The target is a CARD domain-containing protein from the seahorse Hippocampus comes, and the stretch used here may be just one domain of it.

Target sequence: LLDEELRRVSTDFAERVSAEVTNQLLSDLLGASLNEGERDAIIQGHVIQTHRARALIDTVRKKGPEASRIMIFHLERRDSTLHGHLGLPRIPTPQAAKIPQALKQETSLN

Starting binder sequence: SEREERIRRQVFSSLTPAERGGLDDPELLRRRIAAAEAQDRQLAARLAAGEGNPEIYRRARREAQLLIDFYRRELAQ

Folding the sequences together gives this model.
Amino acid sequence: LLDEELRRVSTDFAERVSAEVTNQLLSDLLGASLNEGERDAIIQGHVIQTHRARALIDTVRKKGPEASRIMIFHLERRDSTLHGHLGLPRIPTPQAAKIPQALKQETSLN
Amino acid sequence: SEREERIRRQVFSSLTPAERGGLDDPELLRRRIAAAEAQDRQLAARLAAGEGNPEIYRRARREAQLLIDFYRRELAQ
């Protein structure tokens, strides 16, 4: 399962990911996969970059395979070199196949 | 002390490979200390304003102090 893939690579991800890509992933995952409180705990609760990156990947994998799938998709787009180094699978664009109406409703209301 | 040495090793192992570089460069160390101190001041301001969960900010401030202490010790060598 994709959450098990994130567990497998979590240390290597945390040691290699940049602060820029970490922040991009947090923005990409907000709403659909992470709530504001989780994002704030990751950004504001860690000063050391590897701790912030570890918190990100651990939070996502613990939310399950679908959140993990979305993170792997965005990681390839934000840092394809790291995605390839970690040996993570390629994920097709998830929006059209997964939650089209729910996502549209949430963005229009908030 | 052994506790201080253990904490120092823990902080070092938590740095990225890029961050582990430059530990013999006093100007770079001073810049990193200043950045961590600025971040700590921002966290203190958030605590004072009552924003969000205070435990998040307290944990981050402890982390900032460990990092500042680490870089200051490296600078003193």
């Amino acid at each position: 399962l994709l959450d098990e893939e994130l567990r497998r690579v979590s240390t290597d991800f945390a040691e290699r990911v940049s602060a820029e890509v970490t922040n991009q992933l947090l923005s990409d995952l907000l709403g659909a996969s992470l709530n504001e409180g989780e994002r704030d705990a990751i950004i504001q609760g860690h000063v050391i970059q590897t701790h912030r990156a570890r918190a990100l990947i651990d939070t996502v994998r613990k939310k399950g395979p679908e959140a993990s799938r979305i993170m792997i998709f965005h990681l390839e787009r934000r840092d394809s070199t790291l995605h390839g180094h970690l040996g993570l699978p390629r994920i097709p664009t998830p929006q059209a196949a997964k939650i089209p109406q729910a996502l549209k409703q949430e963005t229009s209301l908030n | 002390s052994e506790r201080e040495e253990r904490i120092r090793r823990q902080v070092f192992s938590s740095l990225t490979p890029a961050e582990r570089g430059g530990l013999d460069d006093p100007e770079l160390l001073r810049r990193r200390i200043a950045a961590a101190e600025a971040q700590d001041r921002q966290l203190a301001a958030r605590l004072a304003a009552g924003e969000g969960n205070p435990e998040i900010y307290r944990r981050a401030r402890r982390e900032a102090q460990l990092l500042i202490d680490f870089y200051r010790r490296e600078l003193a060598q």

Every structure and every outcome below comes from computer modelling, not from a measurement.

## Step 1: L15M + A60M

Two binder residues become methionine. Leu15 sits in a loop and only grazes the target's Thr50. Ala60, on the binder's helix 4, rests against the target's Gly45.

Together the replacements are predicted to be highly damaging, and the starting design stays the baseline. The model no longer settles on a reliable way of docking the pair, so there are no new contacts to read. A likely reason is size: methionine is much longer than alanine, and the space beside Gly45 may be too tight for it. The two changes were not separated, so Leu15 may share the blame.

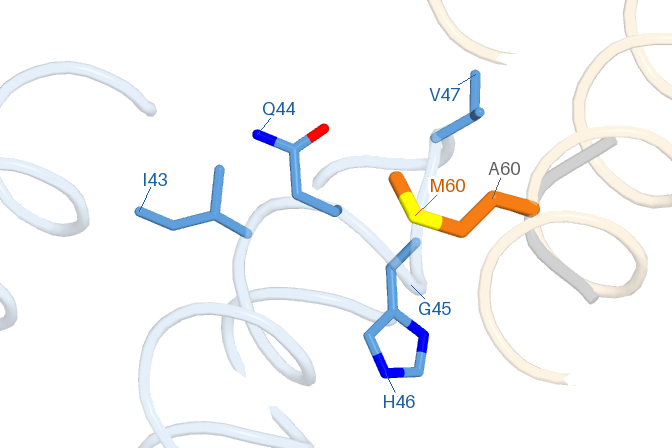
A60M, with the old side chain in gray, the new one in orange and target residues Ile43, Gln44, Gly45, His46 and Val47 in blue; the variant is laid onto the earlier design's pose. These views use one predicted model apiece and draw its polar contacts as dashes; the description keeps to bonds found in a majority of the models.

## Step 2: R59E + A60L

Both replacements are on helix 4. Arg59 makes only light contact with the target's Gly45 and His46, while its neighbor Ala60 lies against Gly45. The first change swaps a positive charge for a negative one; the second puts a larger greasy side chain in place of a small one.

The pair is far inferior by the score, and the baseline is unchanged. Again the modelled binding arrangement is lost. Leucine's extra bulk at 60 and the reversed charge at 59 are both plausible causes, and this step cannot tell them apart.

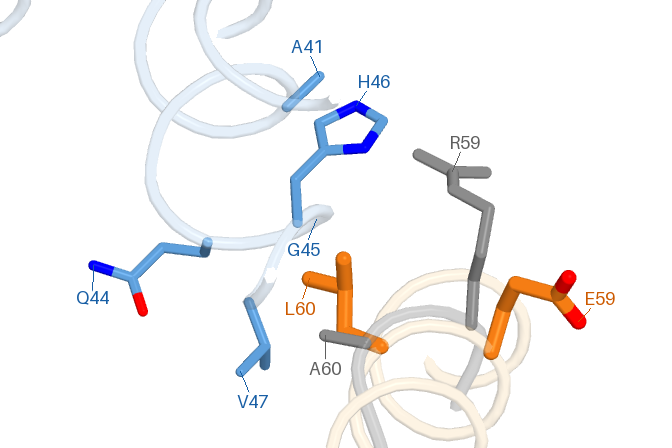
A60L and R59E laid onto the earlier design's pose, with target residues Ala41, Gln44, Gly45, His46 and Val47.

## Step 3: L43Y + I56S

Leu43, on helix 3, brushes the target's Gln44 and Val47. Ile56, on helix 4, presses against the target's Ala41. The replacements give position 43 a larger aromatic side chain and position 56 a small polar one.

This combination is expected to hurt badly, so the baseline stands. No dependable pose remains. Serine offers far less nonpolar surface than isoleucine, which probably weakens the contact with Ala41, though the tyrosine at 43 could also be at fault.

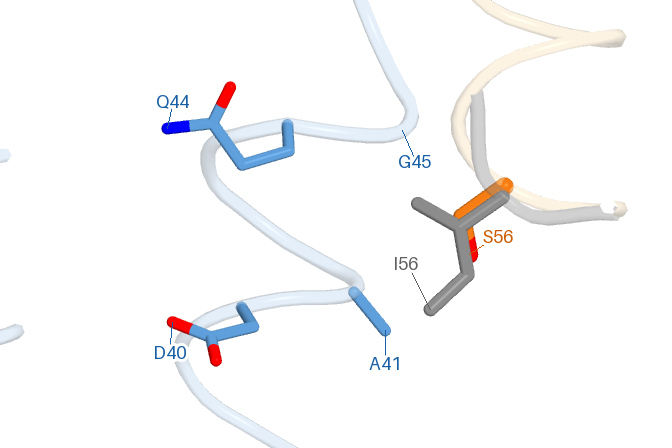
I56S laid onto the earlier design's pose, with target residues Asp40, Ala41, Gln44 and Gly45.

## Step 4: Q10E + R32Q

Gln10 is on helix 1 and Arg32 on helix 3. Neither has a steady contact with the target. One replacement adds a negative charge; the other removes a positive one.

Together they bring a clear predicted gain, and both carry forward into the new baseline. Glu10 now forms a salt bridge with the target's Arg54, hydrogen-bonds to His51, and touches Thr50 and His51, while its backbone hydrogen-bonds to Thr50. Nearby, the binder's Arg9 pairs with the target's Glu15, and Ser14 trades its contacts with Thr50 and His51 for ones with Gln49. The opposite charges of Glu10 and Arg54 likely help. Gln32 still touches nothing steadily, but without a separate test the credit belongs to the pair.

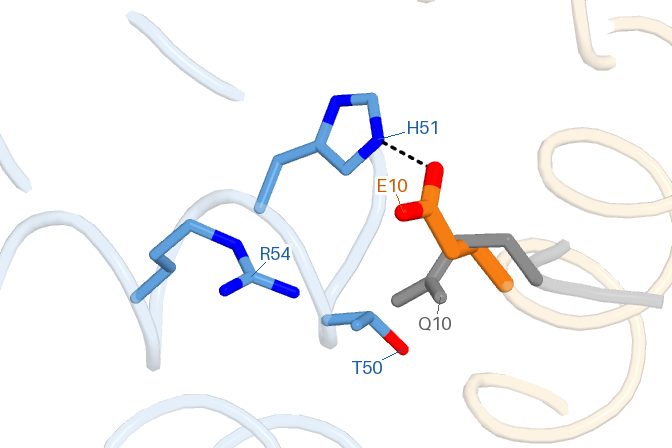
Q10E in the new pose, with the old binder laid onto it and target residues Thr50, His51 and Arg54.

## Step 5: L66F

Leu66 lies on helix 4 against the target's Ile48. Phenylalanine keeps the position nonpolar but makes it larger and aromatic.

The score drops sharply, and the baseline is kept. Phe66 has no steady contact with the target, and the whole pose shifts. Leu43 and Tyr57 gain contact with Gln44, but the Arg9 salt bridge to Glu15 disappears, as do Glu10's contacts with Thr50. The bulkier ring probably does not fit where leucine did.

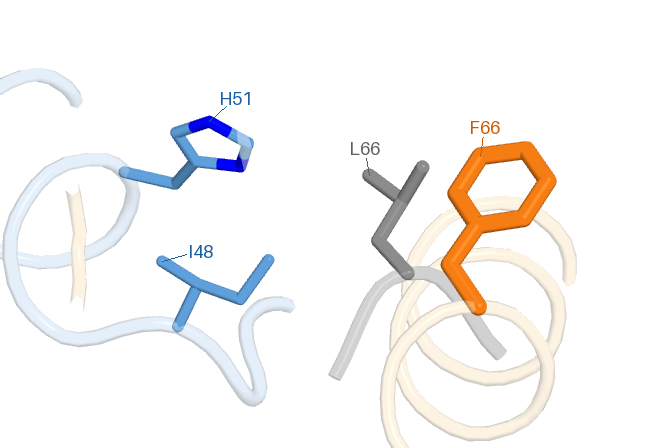
L66F, with target residues Ile48 and His51.

## Step 6: R46E + A60E

Arg46, on helix 3, has no steady contact with the target in this baseline. Ala60 still rests against Gly45. Both become glutamate, so one position reverses its charge and the other gains both charge and length.

This is a large predicted loss, and neither replacement is kept. The model finds no trustworthy docking. Glutamate is bulkier than alanine as well as charged, so crowding at 60 is a reasonable suspicion, but the change at 46 may matter too.

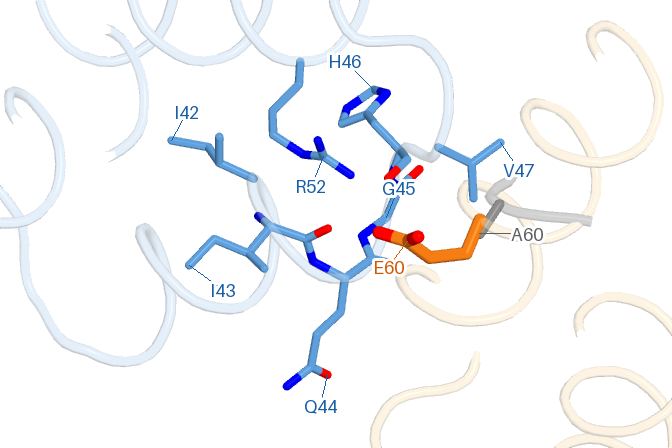
A60E laid onto the earlier design's pose, with target residues Ile42, Ile43, Gln44, Gly45, His46, Val47 and Arg52.

## Step 7: E10N + R59E

Glu10 holds the contacts with Thr50, His51 and Arg54 that appeared in step 4. Arg59 now lies against the target's Gly45 and His46. Asparagine removes the negative charge at 10, and glutamate reverses the positive one at 59.

The double change is predicted to be severely damaging, leaving the baseline as it was. The modelled interface does not hold together. Neutral asparagine cannot form a salt bridge with Arg54, which may contribute, but the charge reversal at 59 is an equally open explanation.

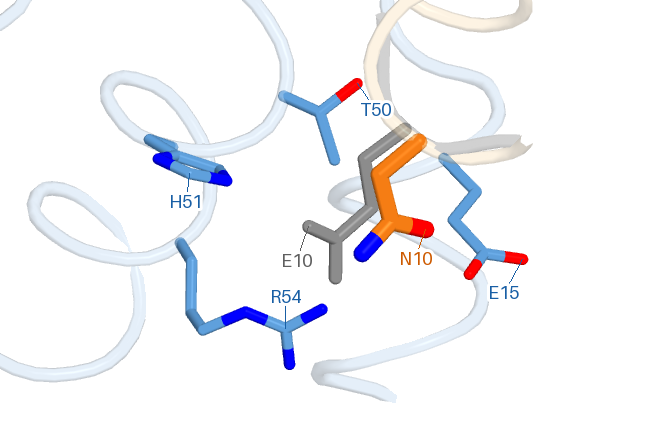
E10N laid onto the earlier design's pose, with target residues Glu15, Thr50, His51 and Arg54.

## Step 8: I56R

Ile56 touches the target's Ala41 and Gln44 from helix 4. Here it is replaced alone, by a long, positively charged arginine.

By the score, the variant is far inferior, and Ile56 remains. The confident pose is gone. Since nothing else changes, the loss belongs to this replacement. The probable reason is that a charged side chain is a poor substitute for a greasy one beside Ala41.

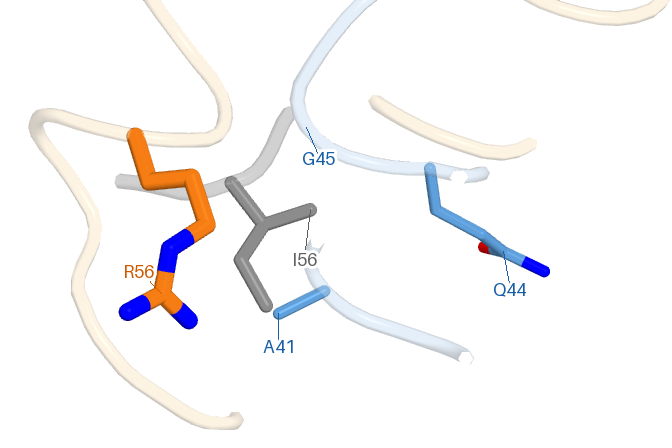
I56R, with target residues Ala41, Gln44 and Gly45.

## Step 9: R46T

Arg46 is changed by itself this time, to a shorter, uncharged threonine. As before, it has no steady contact with the target in the baseline.

Even so, the replacement is expected to hurt a great deal, and arginine stays. Thr46 makes only passing contact with Gln44. The pose moves: Thr16 gains contact with Gln49, while the Arg9 salt bridge and Glu10's contacts with Thr50 are lost. The old contacts of Arg46 do not explain so large a drop; losing its charge may matter in a way they do not show.

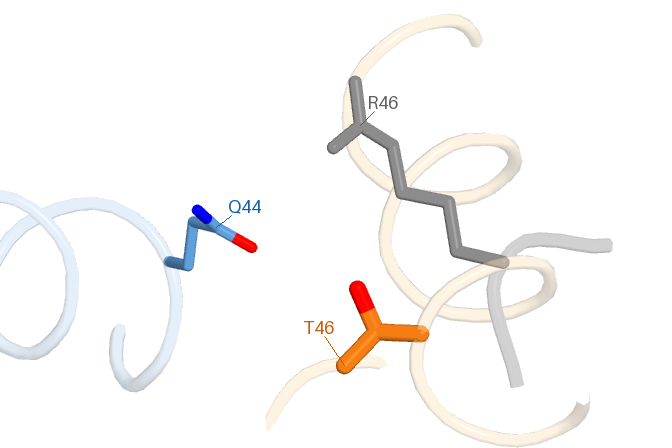
R46T, with target residue Gln44.

## Step 10: A60G

Ala60 sits against Gly45, and glycine removes its side chain altogether.

The change is predicted to be advantageous by a clear margin, so Gly60 joins the baseline. It now lightly touches Gln44, Gly45, His46 and Val47. In the shifted pose, Ser14 regains its hydrogen bonds to Thr50 and His51, and Gln39 gains one to Gln44. The Arg9 salt bridge and Glu10's contacts with Thr50 are lost, so the gain is not a simple matter of adding contacts. Less bulk at 60 probably lets the two surfaces sit together better.

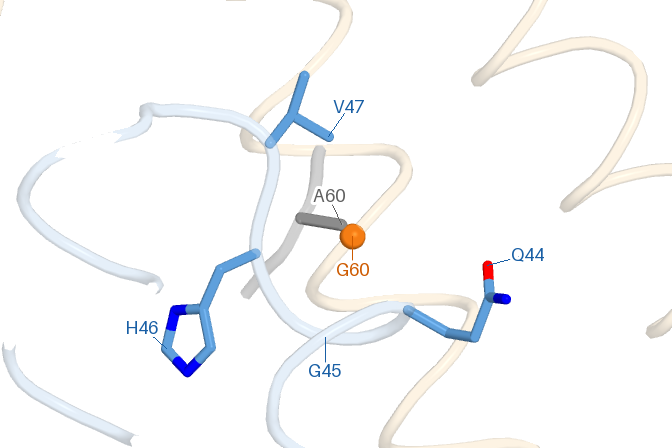
A60G, with target residues Gln44, Gly45, His46 and Val47.

## Step 11: Y57T

Tyr57, on helix 4, hydrogen-bonds to the target's Asp40 and lies against Asp40 and Gln44. Threonine keeps a hydroxyl group but loses the aromatic ring.

The result is a predicted loss, plain rather than drastic, and Tyr57 is retained. Thr57 only skims Gln44, its link to Asp40 is gone, and Gln39 loses its hydrogen bond to Gln44. Threonine is probably too small to cover the same ground.

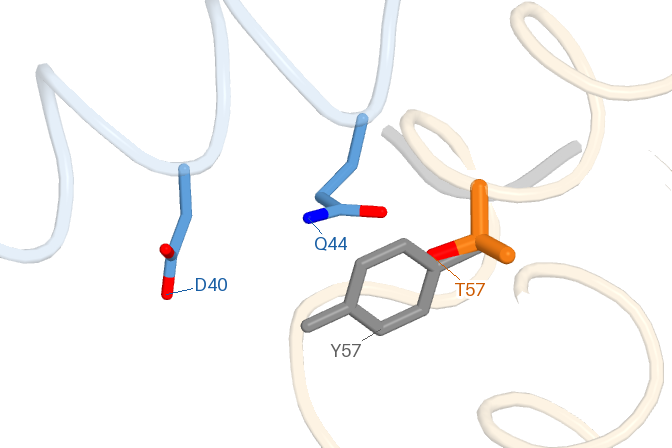
Y57T, with target residues Asp40 and Gln44.

## Step 12: R59Q

In the current baseline, Arg59's side chain hydrogen-bonds to the backbone of the target's Gly45. Glutamine is polar too, but shorter and uncharged.

It is inferior by the score, though not by a large margin, and the baseline does not move. Gln59 keeps the hydrogen bond to Gly45's backbone, so the listed contacts do not account for the loss. The missing positive charge is one possible reason.

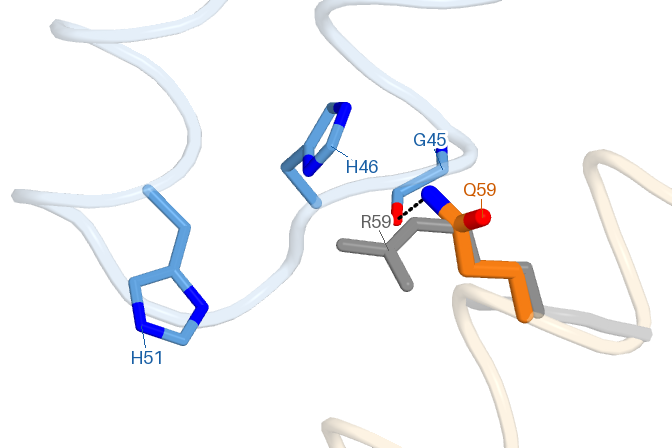
R59Q, with target residues Gly45, His46 and His51.

## Step 13: R46D + R59A

With the pose from step 10, Arg46 forms a salt bridge with the target's Asp40 and touches Gln44. Arg59 holds Gly45's backbone. Aspartate reverses the charge at 46, and alanine removes most of the side chain at 59.

Together they are predicted to be very damaging, and both arginines stay. No reliable pose survives. Aspartate would face Asp40 with a like charge, which likely contributes, while the loss of Arg59 may add to the harm.

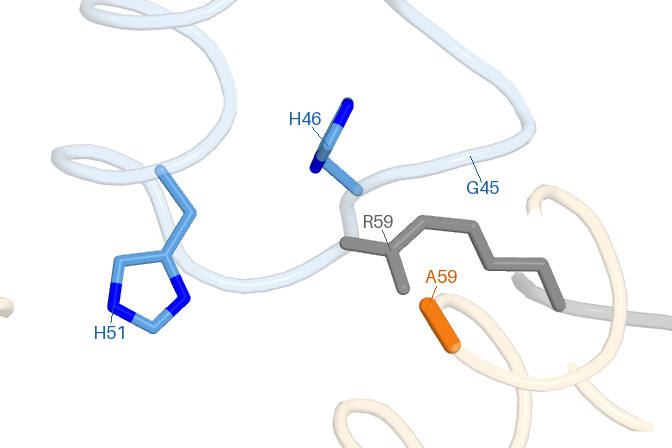
R59A, with target residues Gly45, His46 and His51.

## Step 14: E19N + G60Y

Glu19, on helix 2, has slight contact with the target's Gln49. Gly60 lies close to Gln44, Gly45, His46 and Val47. The replacements are a neutral asparagine and a large aromatic tyrosine.

The pair suffers a large predicted loss, and the baseline is untouched. The docked arrangement dissolves. Tyrosine's bulk at 60 is the likelier problem, although E19N was not tested alone.

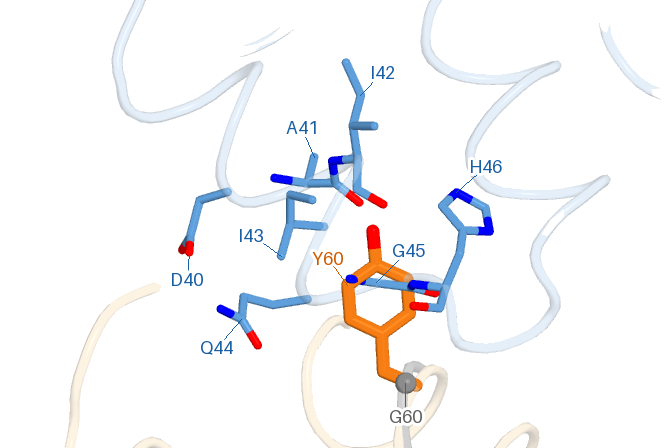
G60Y laid onto the earlier design's pose, with target residues Asp40, Ala41, Ile42, Ile43, Gln44, Gly45 and His46.

## Step 15: P17I

Pro17, at helix 2, makes slight contact with the target's Glu15. Isoleucine is also nonpolar, but bulkier and without proline's ring.

This replacement is superior by the score, a clear gain, and becomes part of the baseline. Ile17 and Glu15 now share a backbone-to-backbone hydrogen bond, and Ile17 also leans on Arg16. Thr16 gains contact with Glu15, and Ala64 with Val47. Isoleucine's larger nonpolar surface may help it cover Arg16.

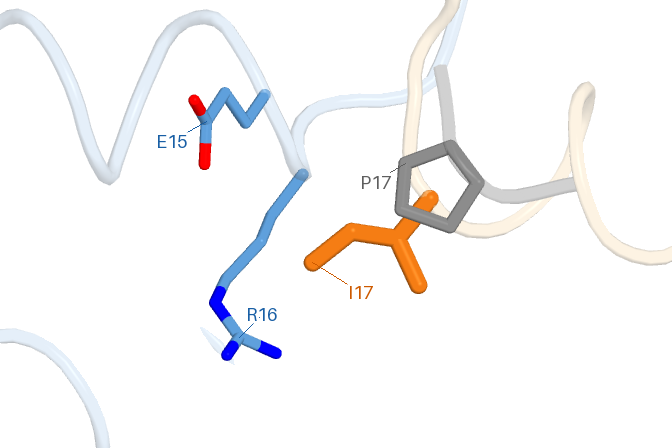
P17I, with target residues Glu15 and Arg16.

## Step 16: T16L

Thr16, in the loop just before Ile17, touches the target's Glu15, Gln49 and Thr50. Leucine is larger and purely greasy.

The change is expected to hurt severely, and Thr16 is kept. The model loses its confident pose. A greasy side chain is probably a poor match for three polar neighbors.

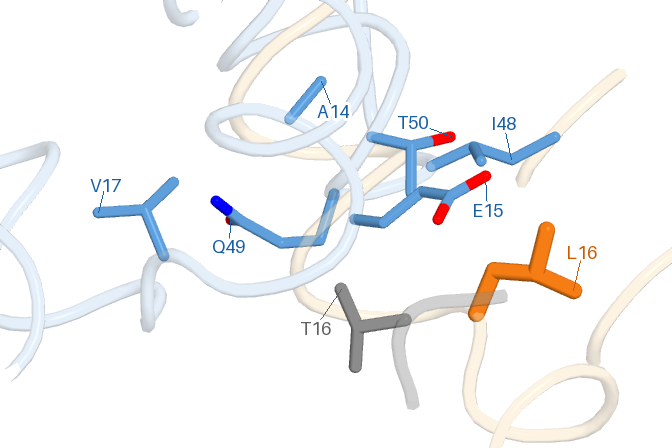
T16L laid onto the earlier design's pose, with target residues Ala14, Glu15, Val17, Ile48, Gln49 and Thr50.

## The final design

The best design is the baseline from step 15, carrying Q10E + R32Q + A60G + P17I. It is predicted to be far superior to the starting binder, with a confidently modelled interface.

Final binder sequence: SEREERIRREVFSSLTIAERGGLDDPELLRRQIAAAEAQDRQLAARLAAGEGNPEIYRRGRREAQLLIDFYRRELAQ

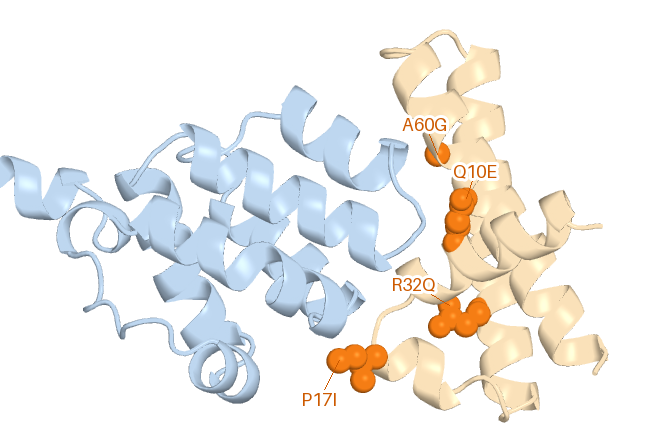
The whole final complex, with the target in pale blue, the binder in pale orange and the side chains that differ from the start as orange spheres.

## What this target wants from a binder

The predictions favor a helix 4 that combines greasy contacts, polar anchors and one very small residue. Position 60, facing Gly45, should be glycine: it improves on alanine, while every larger residue tried there fails, though always alongside another change. Position 56 needs a nonpolar side chain such as isoleucine against Ala41 and Gln44; arginine alone is enough to ruin the prediction. Leucine suits position 66 better than phenylalanine. Tyr57 is worth keeping for its reach to Asp40 and Gln44.

Positive charge is favored at 46, where arginine can pair with Asp40, and at 59, beside Gly45 and His46. Even neutral replacements made alone are predicted losses at both. Glu63, Ala64 and Leu67 were never varied, but their contacts around Val47 and Ile48 make them sensible to preserve, as do Glu63's hydrogen bonds to His51.

At the other end of the interface, position 16 favors a small polar residue near Glu15, Gln49 and Thr50, and position 17 favors isoleucine over proline. Glutamate at 10 looks helpful, but it was tested only together with other changes, so that lesson is tentative. The main things to avoid are bulk at 60, charge at 56, a greasy side chain at 16, and loss of the arginines at 46 and 59.